Side chains at the interface of a RecX minibinder

The target is the regulatory protein RecX from Bacteroidota, or possibly one domain of it. RecX proteins are known as regulators of the bacterial recombinase RecA. The binding site is mostly helical, with a patch of nonpolar side chains among charged and polar ones.

Target sequence: MEKTASQQEEKQPERNRTSEALNRAMALCSRTEYCISDIRQKLGSWGLEPDKAEDVIAILVKENFINEERYAGAFVRDKYRHNKWGRVKIVSMLRAKGIPTGIIDSAMSFLDDGEYRQMIKDMLLSHRKSVKAKNQYDLKGKLLRYGLSKGFESSLLYDILNDLE

Starting minibinder, 73 residues: MDRREKYKRFVELMEEYQRKGSLSPEDEKEAERLYKEIKEDFENLAKELFIGTEGRSPESLERLFENYRKENE

Predicted structure:
């Protein structure tokens, strides 16, 4: 019979680890919005077994500590307003985090098409002031690469850059 | 107030205390009430995981509140 104190001691450290993980995750989620994939990764990095991590996540979702609609909305607003990211980059990052397409589409509806186009134009004009280029062709190429790095759509960048002439 | 909202409000009060060094009397009473409720909430949620945590609370939030209480005595 190996159902002795040693087996109970093994379960006790795992119970403590799971309880501690729930505690830490609740505290994190009350300060900042998190998505499921980010919390799953944190739980794993804290040494929690995958099945226990899913139990913790289920509680966090049930109790509204995690809500991916809130997360995606906050992510889109933050990256657009503060980082000046384009749609391509924002959507790519949300997809990489495992956010469902329907939630991504809903969160992206925050962006006004006219304001978005104007932000791109303003950022290209601002960046142009610091760009050194040999000619107009070289300049447009550098501005295009800058815009692509921000996640702006290539077709929109071409349109805006052509209008700048 | 749901459980997340209680946690969020409690953290906001403790962070304000960290920045300002004090809370209003009303905010102090709210923080103490929320701490007790959060402790109960954590015990109940931990039971759903079949984990014995009687008399315990989230350590990170407990440290914030106990430091506050100690400094104000």
């Amino acid at each position: 019979m190996e159902k002795t104190a040693s087996q109970q001691e093994e379960k006790q450290p795992e119970r403590n680890r799971t309880s501690e993980a729930l505690n830490r995750a609740m505290a994190l989620c009350s300060r900042t919005e998190y998505c499921i994939s980010d919390i799953r990764q944190k739980l794993g990095s804290w040494g929690l077994e995958p099945d226990k991590a899913e139990d913790v996540i289920a509680i966090l979702v049930k109790e509204n500590f995690i809500n991916e609609e809130r997360y995606a909305g906050a992510f889109v607003r933050d990256k657009y307003r503060h980082n000046k990211w384009g749609r391509v980059k924002i959507v790519s990052m949300l997809r990489a985090k495992g956010i469902p397409t329907g939630i991504i589409d809903s969160a992206m509806s925050f962006l006004d098409d006219g304001e978005y186009r104007q932000m791109i134009k303003d950022m290209l004009l601002s960046h142009r002031k610091s760009v050194k280029a040999k000619n107009q062709y070289d300049l447009k190429g550098k501005l295009l690469r800058y815009g692509l790095s921000k996640g702006f759509e290539s077709s929109l960048l071409y349109d805006i850059l052509n209008d700048l002439e | 107030m749901d459980r997340r909202e209680k946690y969020k409000r409690f953290v906001e009060l403790m962070e304000e205390y960290q920045r300002k060094g004090s809370l209003s009397p009303e905010d102090e009473k709210e923080a103490e009430r929320l701490y007790k409720e959060i402790k109960e909430d954590f015990e109940n949620l931990a039971k759903e995981l079949f984990i014995g945590t009687e008399g315990r609370s989230p350590e990170s939030l407990e440290r914030l509140f106990e430091n506050y209480r100690k400094e104000n005595e």

The target's Leu22, Met26, Ala27, Ile59 and Phe65 supply nonpolar surface, while Arg15, Glu20, Arg31, Glu33, Lys62 and Glu63 supply charges. Each trial alters the best design so far, the incumbent. All structures and outcomes here are computed, and none has been checked by experiment.

1. Ala46Ile enlarges a residue in the binder's second helix that only grazes the target's Leu22. After the swap, the binder is predicted to hold on about as tightly as the incumbent. Ile46 meets target Ser19, but contacts elsewhere are both gained and lost, perhaps cancelling out. The starting design stays.

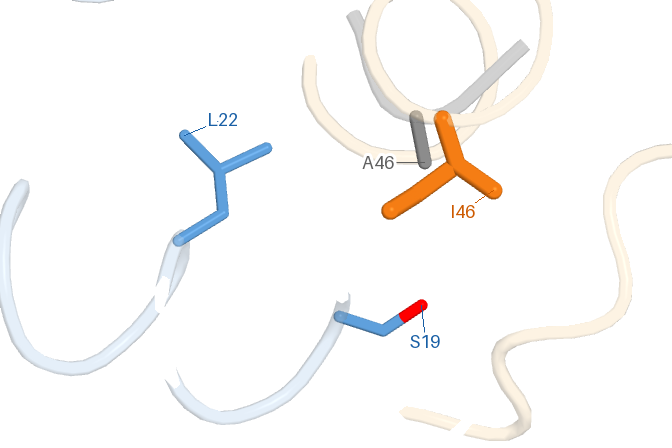
Ala46Ile beside target Ser19 and Leu22, with the old side chain in gray, the new one in orange and target residues in blue. Dashes in these pictures mark polar contacts in a single prediction; some don't hold up in repeat predictions, and the text doesn't count them.

2. Val11Leu lengthens a first-helix side chain that rests against the target's Arg31. Predicted affinity goes up, and the swap is kept. Leu11 touches target Ala27 as well as Arg31, so its extra reach probably covers nonpolar surface that valine misses.

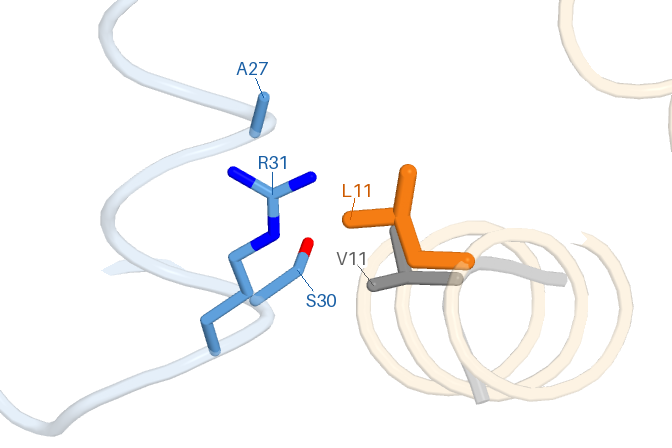
Val11Leu with target Ala27, Ser30 and Arg31.

3. Leu49Lys puts a charge in the second helix, where leucine lies against the target's Thr18, Asp55, Val56 and Ile59. Affinity is estimated to be lower than the incumbent's. Of those partners lysine keeps only Ile59, and it sits near target Lys62. Lost packing and repulsion are the likely costs, and Leu49 stays.

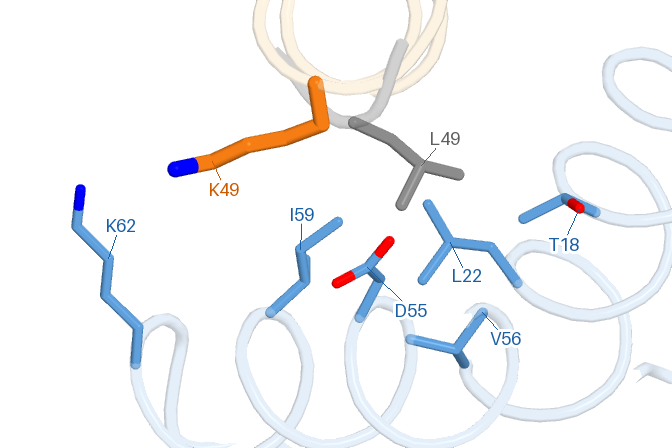
Leu49Lys among target Thr18, Leu22, Asp55, Val56, Ile59 and Lys62.

4. Thr53Leu changes a binder loop residue that just brushes the target's Lys52 and Asp55. The variant is modelled as a worse binder and is dropped. Leu53 settles against both, but binder Lys8 loses target Ser30 and binder Leu11 loses Ala27. The added bulk may disturb how the first helix sits.

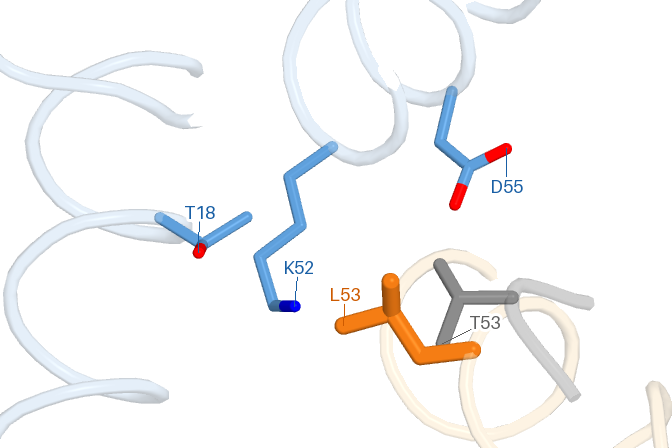
Thr53Leu near target Thr18, Lys52 and Asp55.

5. Leu11Asp replaces the first-helix leucine touching the target's Ala27 and Arg31 with a short acid. The binder is predicted to hold on far more loosely, and no reliable bound arrangement emerges. Leu11 stays. Despite the nearby arginine, this spot seems to need nonpolar bulk, probably because burying a carboxylate strips it of water.

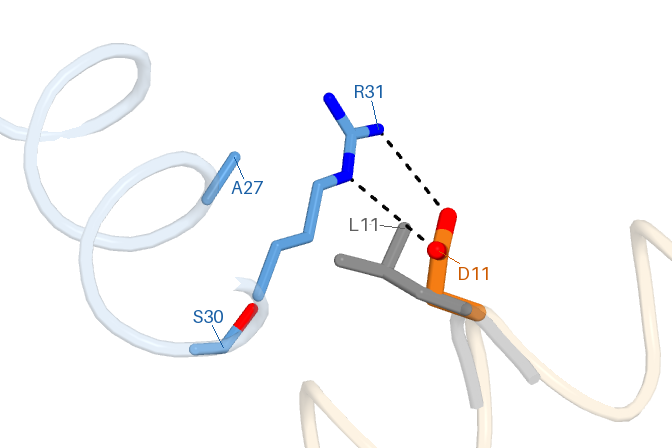
Leu11Asp with target Ala27, Ser30 and Arg31.

6. Arg4Asp reverses a charge in the first helix. The arginine forms a salt bridge with the target's Glu33, hydrogen-bonds to its Cys29 backbone and leans on its Phe65 and Arg70. Computed affinity falls sharply, so Arg4 stays. The variant cannot be placed with confidence, but aspartate presumably lacks both the reach and the charge for those interactions.

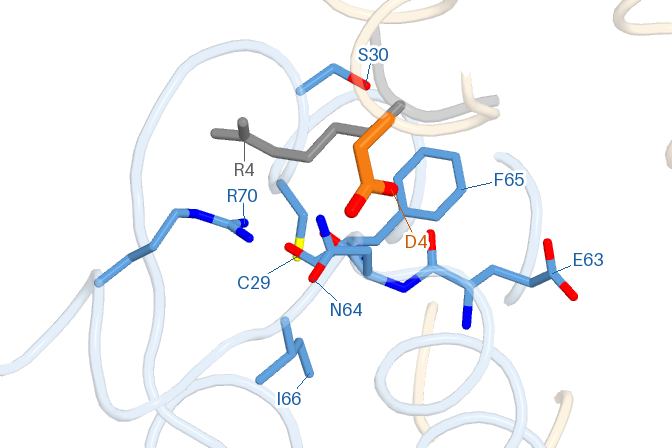
Arg4Asp laid onto the earlier design's pose, with target residues including Cys29, Phe65 and Arg70.

7. Tyr7Glu removes a first-helix ring that hydrogen-bonds to the target's Asn23 and covers its Met26, Ala27, Ser30 and Phe65. Estimated affinity is far below the incumbent's, and the swap is discarded. There is no dependable pose to inspect, though a charged glutamate is probably a poor cover for this largely nonpolar patch.

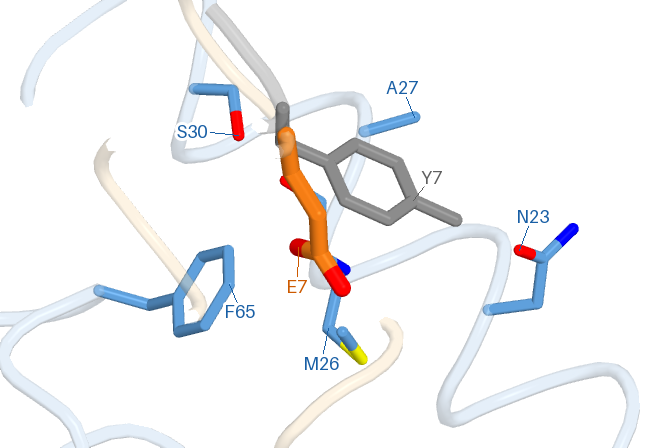
Tyr7Glu laid onto the earlier design's pose, with target Asn23, Met26, Ala27, Ser30 and Phe65.

8. Asp41Arg and Phe50Gly come together. The binder's Asp41, in the second helix, has no steady target contact, while its loop residue Phe50 touches the target's Arg15 and Ser19. The variant is predicted to be a better binder, and both swaps carry forward. Arg41 pairs with target Glu63, despite nearby Lys62, and Gly50 has no lasting partner. Binder Asp2 and Arg4 also pick up target Asn64, though some packing is lost elsewhere. The salt bridge or a freer loop could be responsible, and this trial cannot separate them.

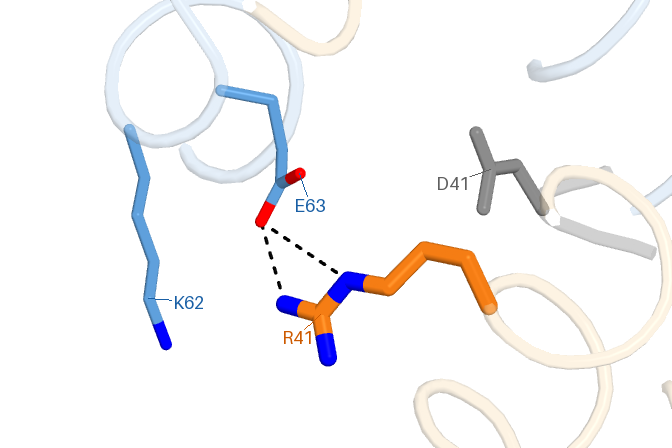
Asp41Arg with target Lys62 and Glu63.

9. Glu15Lys and Glu54Asn remove two binder acids. Glu15, in the first helix, pairs with the target's Arg31, while Glu54, in the loop, has no steady partner. The predicted hold is far looser, and neither swap is kept. Lys15 makes no stable contact, Asn54 only skims target Gln12 and Asn16, and binder Glu59 and Ser60 lose hydrogen bonds to target Glu20. The broken salt bridge is a plausible cause, but is not isolated.

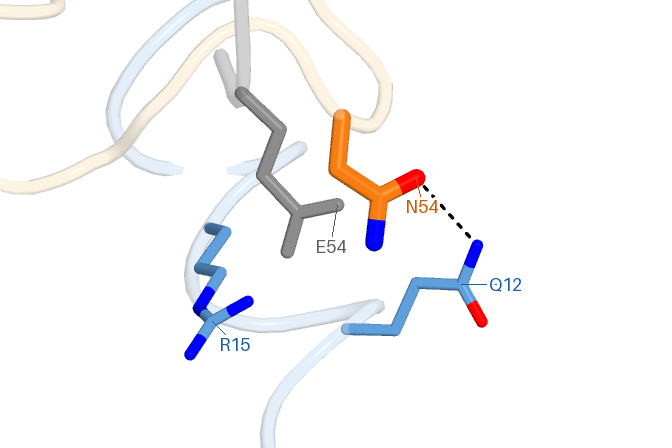
Glu54Asn near target Gln12 and Arg15, with the old binder laid onto the new pose.

10. Arg4Val puts a small nonpolar residue where the first-helix arginine reaches the target's Cys29, Glu33, Asn64, Phe65 and Arg70. Predicted affinity drops steeply, and the incumbent stands. Valine keeps only Phe65. Alongside the aspartate result, this suggests that arginine's length and polar bonds matter, beyond simply avoiding a negative charge.

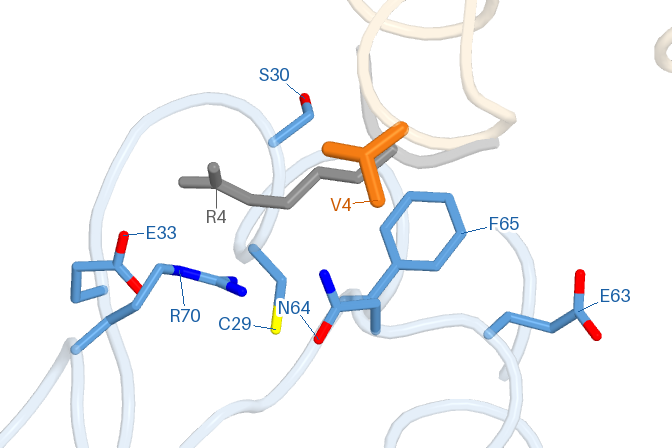
Arg4Val with target residues including Cys29, Glu33, Asn64, Phe65 and Arg70.

11. Thr53Tyr adds a ring at a loop position that now has no steady target contact. Affinity is estimated to be much lower, so threonine stays. Tyr53 touches target Ser19 and hydrogen-bonds to Asn23, but binder Glu59 and Ser60 lose hydrogen bonds to target Glu20. As with leucine, a larger residue here seems to gain local contacts at the expense of others.

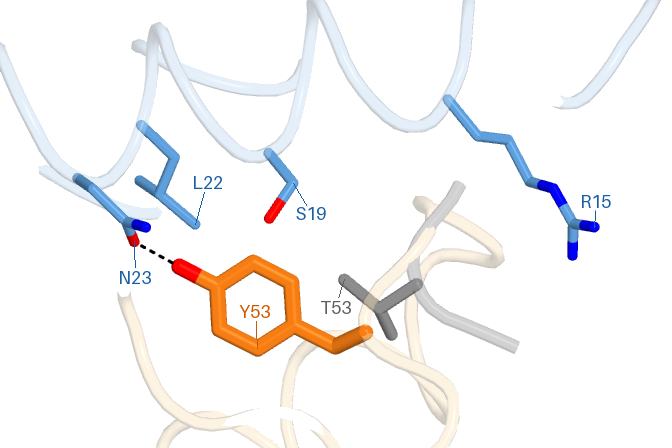
Thr53Tyr with target Arg15, Ser19, Leu22 and Asn23.

12. Arg41Pro replaces the second-helix arginine that pairs with the target's Glu63. The variant is modelled as a far worse binder, with no trustworthy placement, and is set aside. Proline cannot form the salt bridge and lacks a backbone amide hydrogen, so it may also disrupt the helix.

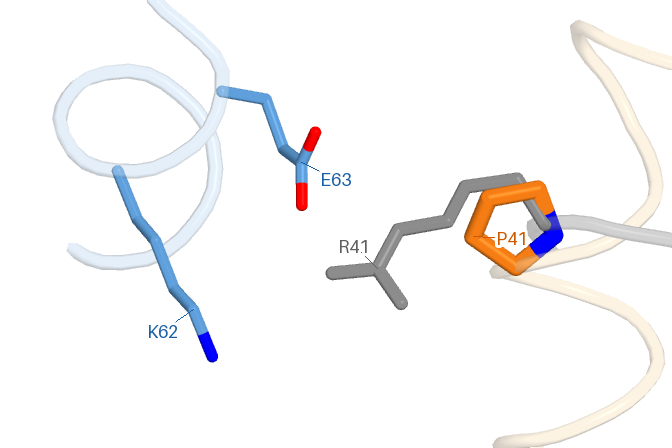
Arg41Pro with target Lys62 and Glu63.

13. Phe42Met trades a second-helix ring, seated on the target's Leu22, Asn23 and Met26, for a flexible chain. The binder is expected to hold on much more loosely, so Phe42 stays. Methionine keeps Leu22 and Met26 but misses Asn23, and third-helix hydrogen bonds to target Glu20 are lost. The ring's shape seems to matter as well as its nonpolar character.

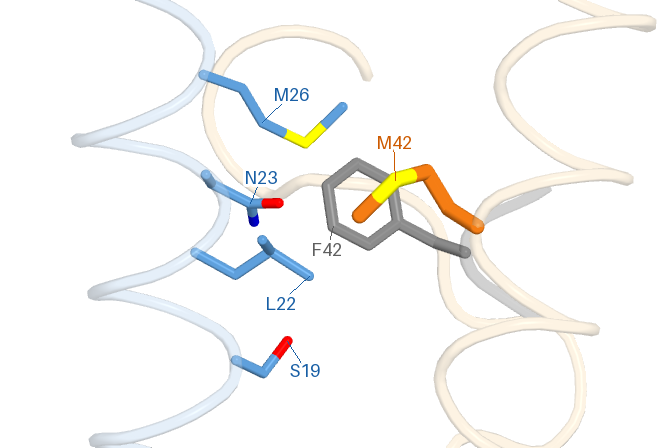
Phe42Met with target Ser19, Leu22, Asn23 and Met26.

14. Gly52Asp adds an acid at a loop position that barely reaches the target's Arg15. Computed affinity rises, making this the incumbent. Asp52 has no steady target partner, so its own contacts do not explain the gain. The effect may be indirect, since binder Arg3, Tyr7 and Leu11 now touch target Phe65, Ser30 and Arg31, respectively.

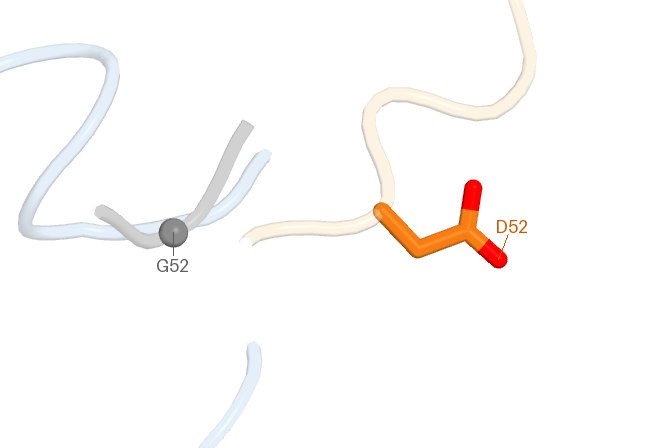
Gly52Asp with the old binder laid onto the new pose and no target residue close enough to draw.

15. Arg3Leu and Leu11Val both alter the first helix. Binder Arg3 pairs with the target's Glu63 and leans on Phe65, while binder Leu11 touches target Ala27 and Arg31. Estimated affinity is below the incumbent's, and both swaps are dropped. Leu3 keeps Phe65 without the salt bridge, and Val11 only grazes target Ser30 and Arg31. Trial 2 suggests that valine contributes to the loss, leaving the effect of Arg3Leu uncertain.

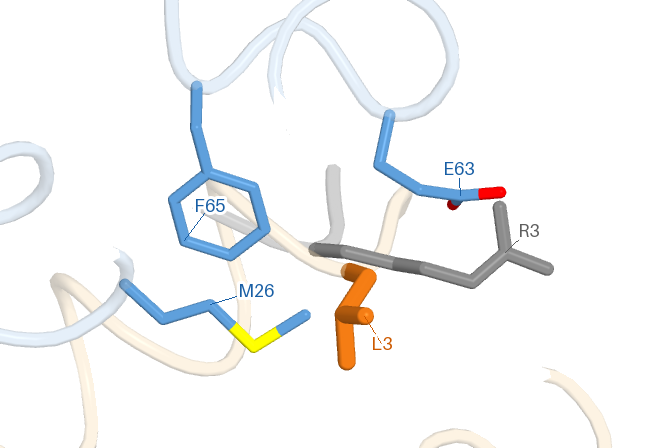
Arg3Leu with target Met26, Glu63 and Phe65.

16. Ile51Ser shrinks a loop residue nestled against the target's Asn16, Thr18 and Ser19. The variant is predicted to be a worse binder, so Ile51 stays. Serine merely brushes Asn16 and Ser19, and the third helix loses backbone hydrogen bonds to target Glu20. Isoleucine's bulk probably helps seat the loop.

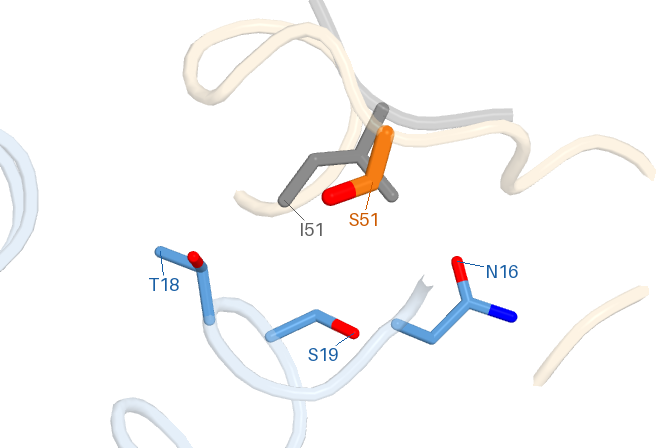
Ile51Ser with target Asn16, Thr18 and Ser19.

17. Arg56Phe replaces a loop arginine that lies against the target's Arg15 despite their like charges. The predicted hold is far looser, and the swap is not kept. The pose shifts, with Phe56 on target Leu22 and Ile59, while binder Tyr7 loses its hydrogen bond to target Asn23 and its contact with Ser30. The new ring may compete for the nonpolar patch and pull the binder out of position.

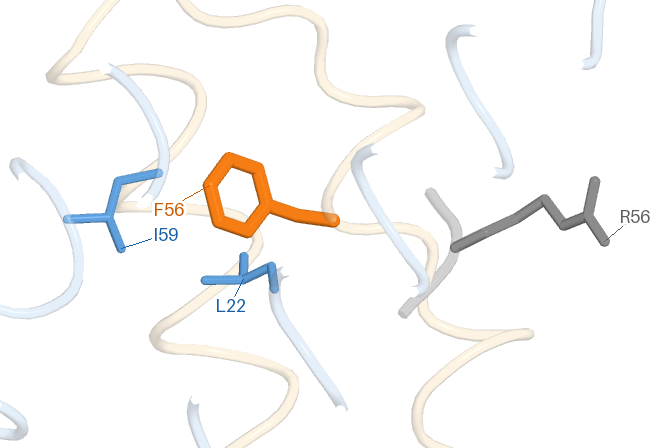
Arg56Phe near target Leu22 and Ile59, with the old binder laid onto the new pose.

The best design in the series carries Val11Leu, Asp41Arg, Phe50Gly and Gly52Asp. It is predicted to bind far better than the start, with a confidently modelled interface.

Final sequence: MDRREKYKRFLELMEEYQRKGSLSPEDEKEAERLYKEIKERFENLAKELGIDTEGRSPESLERLFENYRKENE

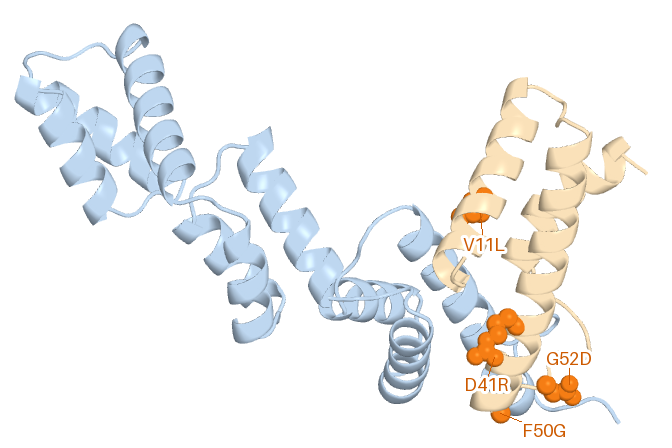
The whole final complex, with the target in pale blue, the binder in pale orange and side chains that differ from the start as orange spheres.

The predictions favor a binder that covers this target's nonpolar patch and pairs with the charges around it. In the first helix, that means arginine at position 4 for the target's Glu33 and Cys29 backbone, tyrosine at 7 over its Met26 and Phe65, and leucine at 11 to reach its Ala27. In the second helix, they favor phenylalanine at 42 against target Leu22, Asn23 and Met26, and leucine at 49 against target Ile59. Binder Glu15 pairs with target Arg31, and binder Arg3 and Arg41 with target Glu63, though no trial cleanly isolates these salt bridges.

In the binder's loop, the predictions favor isoleucine at 51, aspartate over glycine at 52, a small threonine at 53 and arginine over phenylalanine at 56. The third helix's hydrogen bonds to target Glu20 look worth preserving, since several lower-ranked variants lose some of them. The changes to avoid are charges at packing positions 7, 11 and 49, short side chains at 4, proline at 41, and bulky loop residues that gain contacts of their own while unseating the rest of the interface.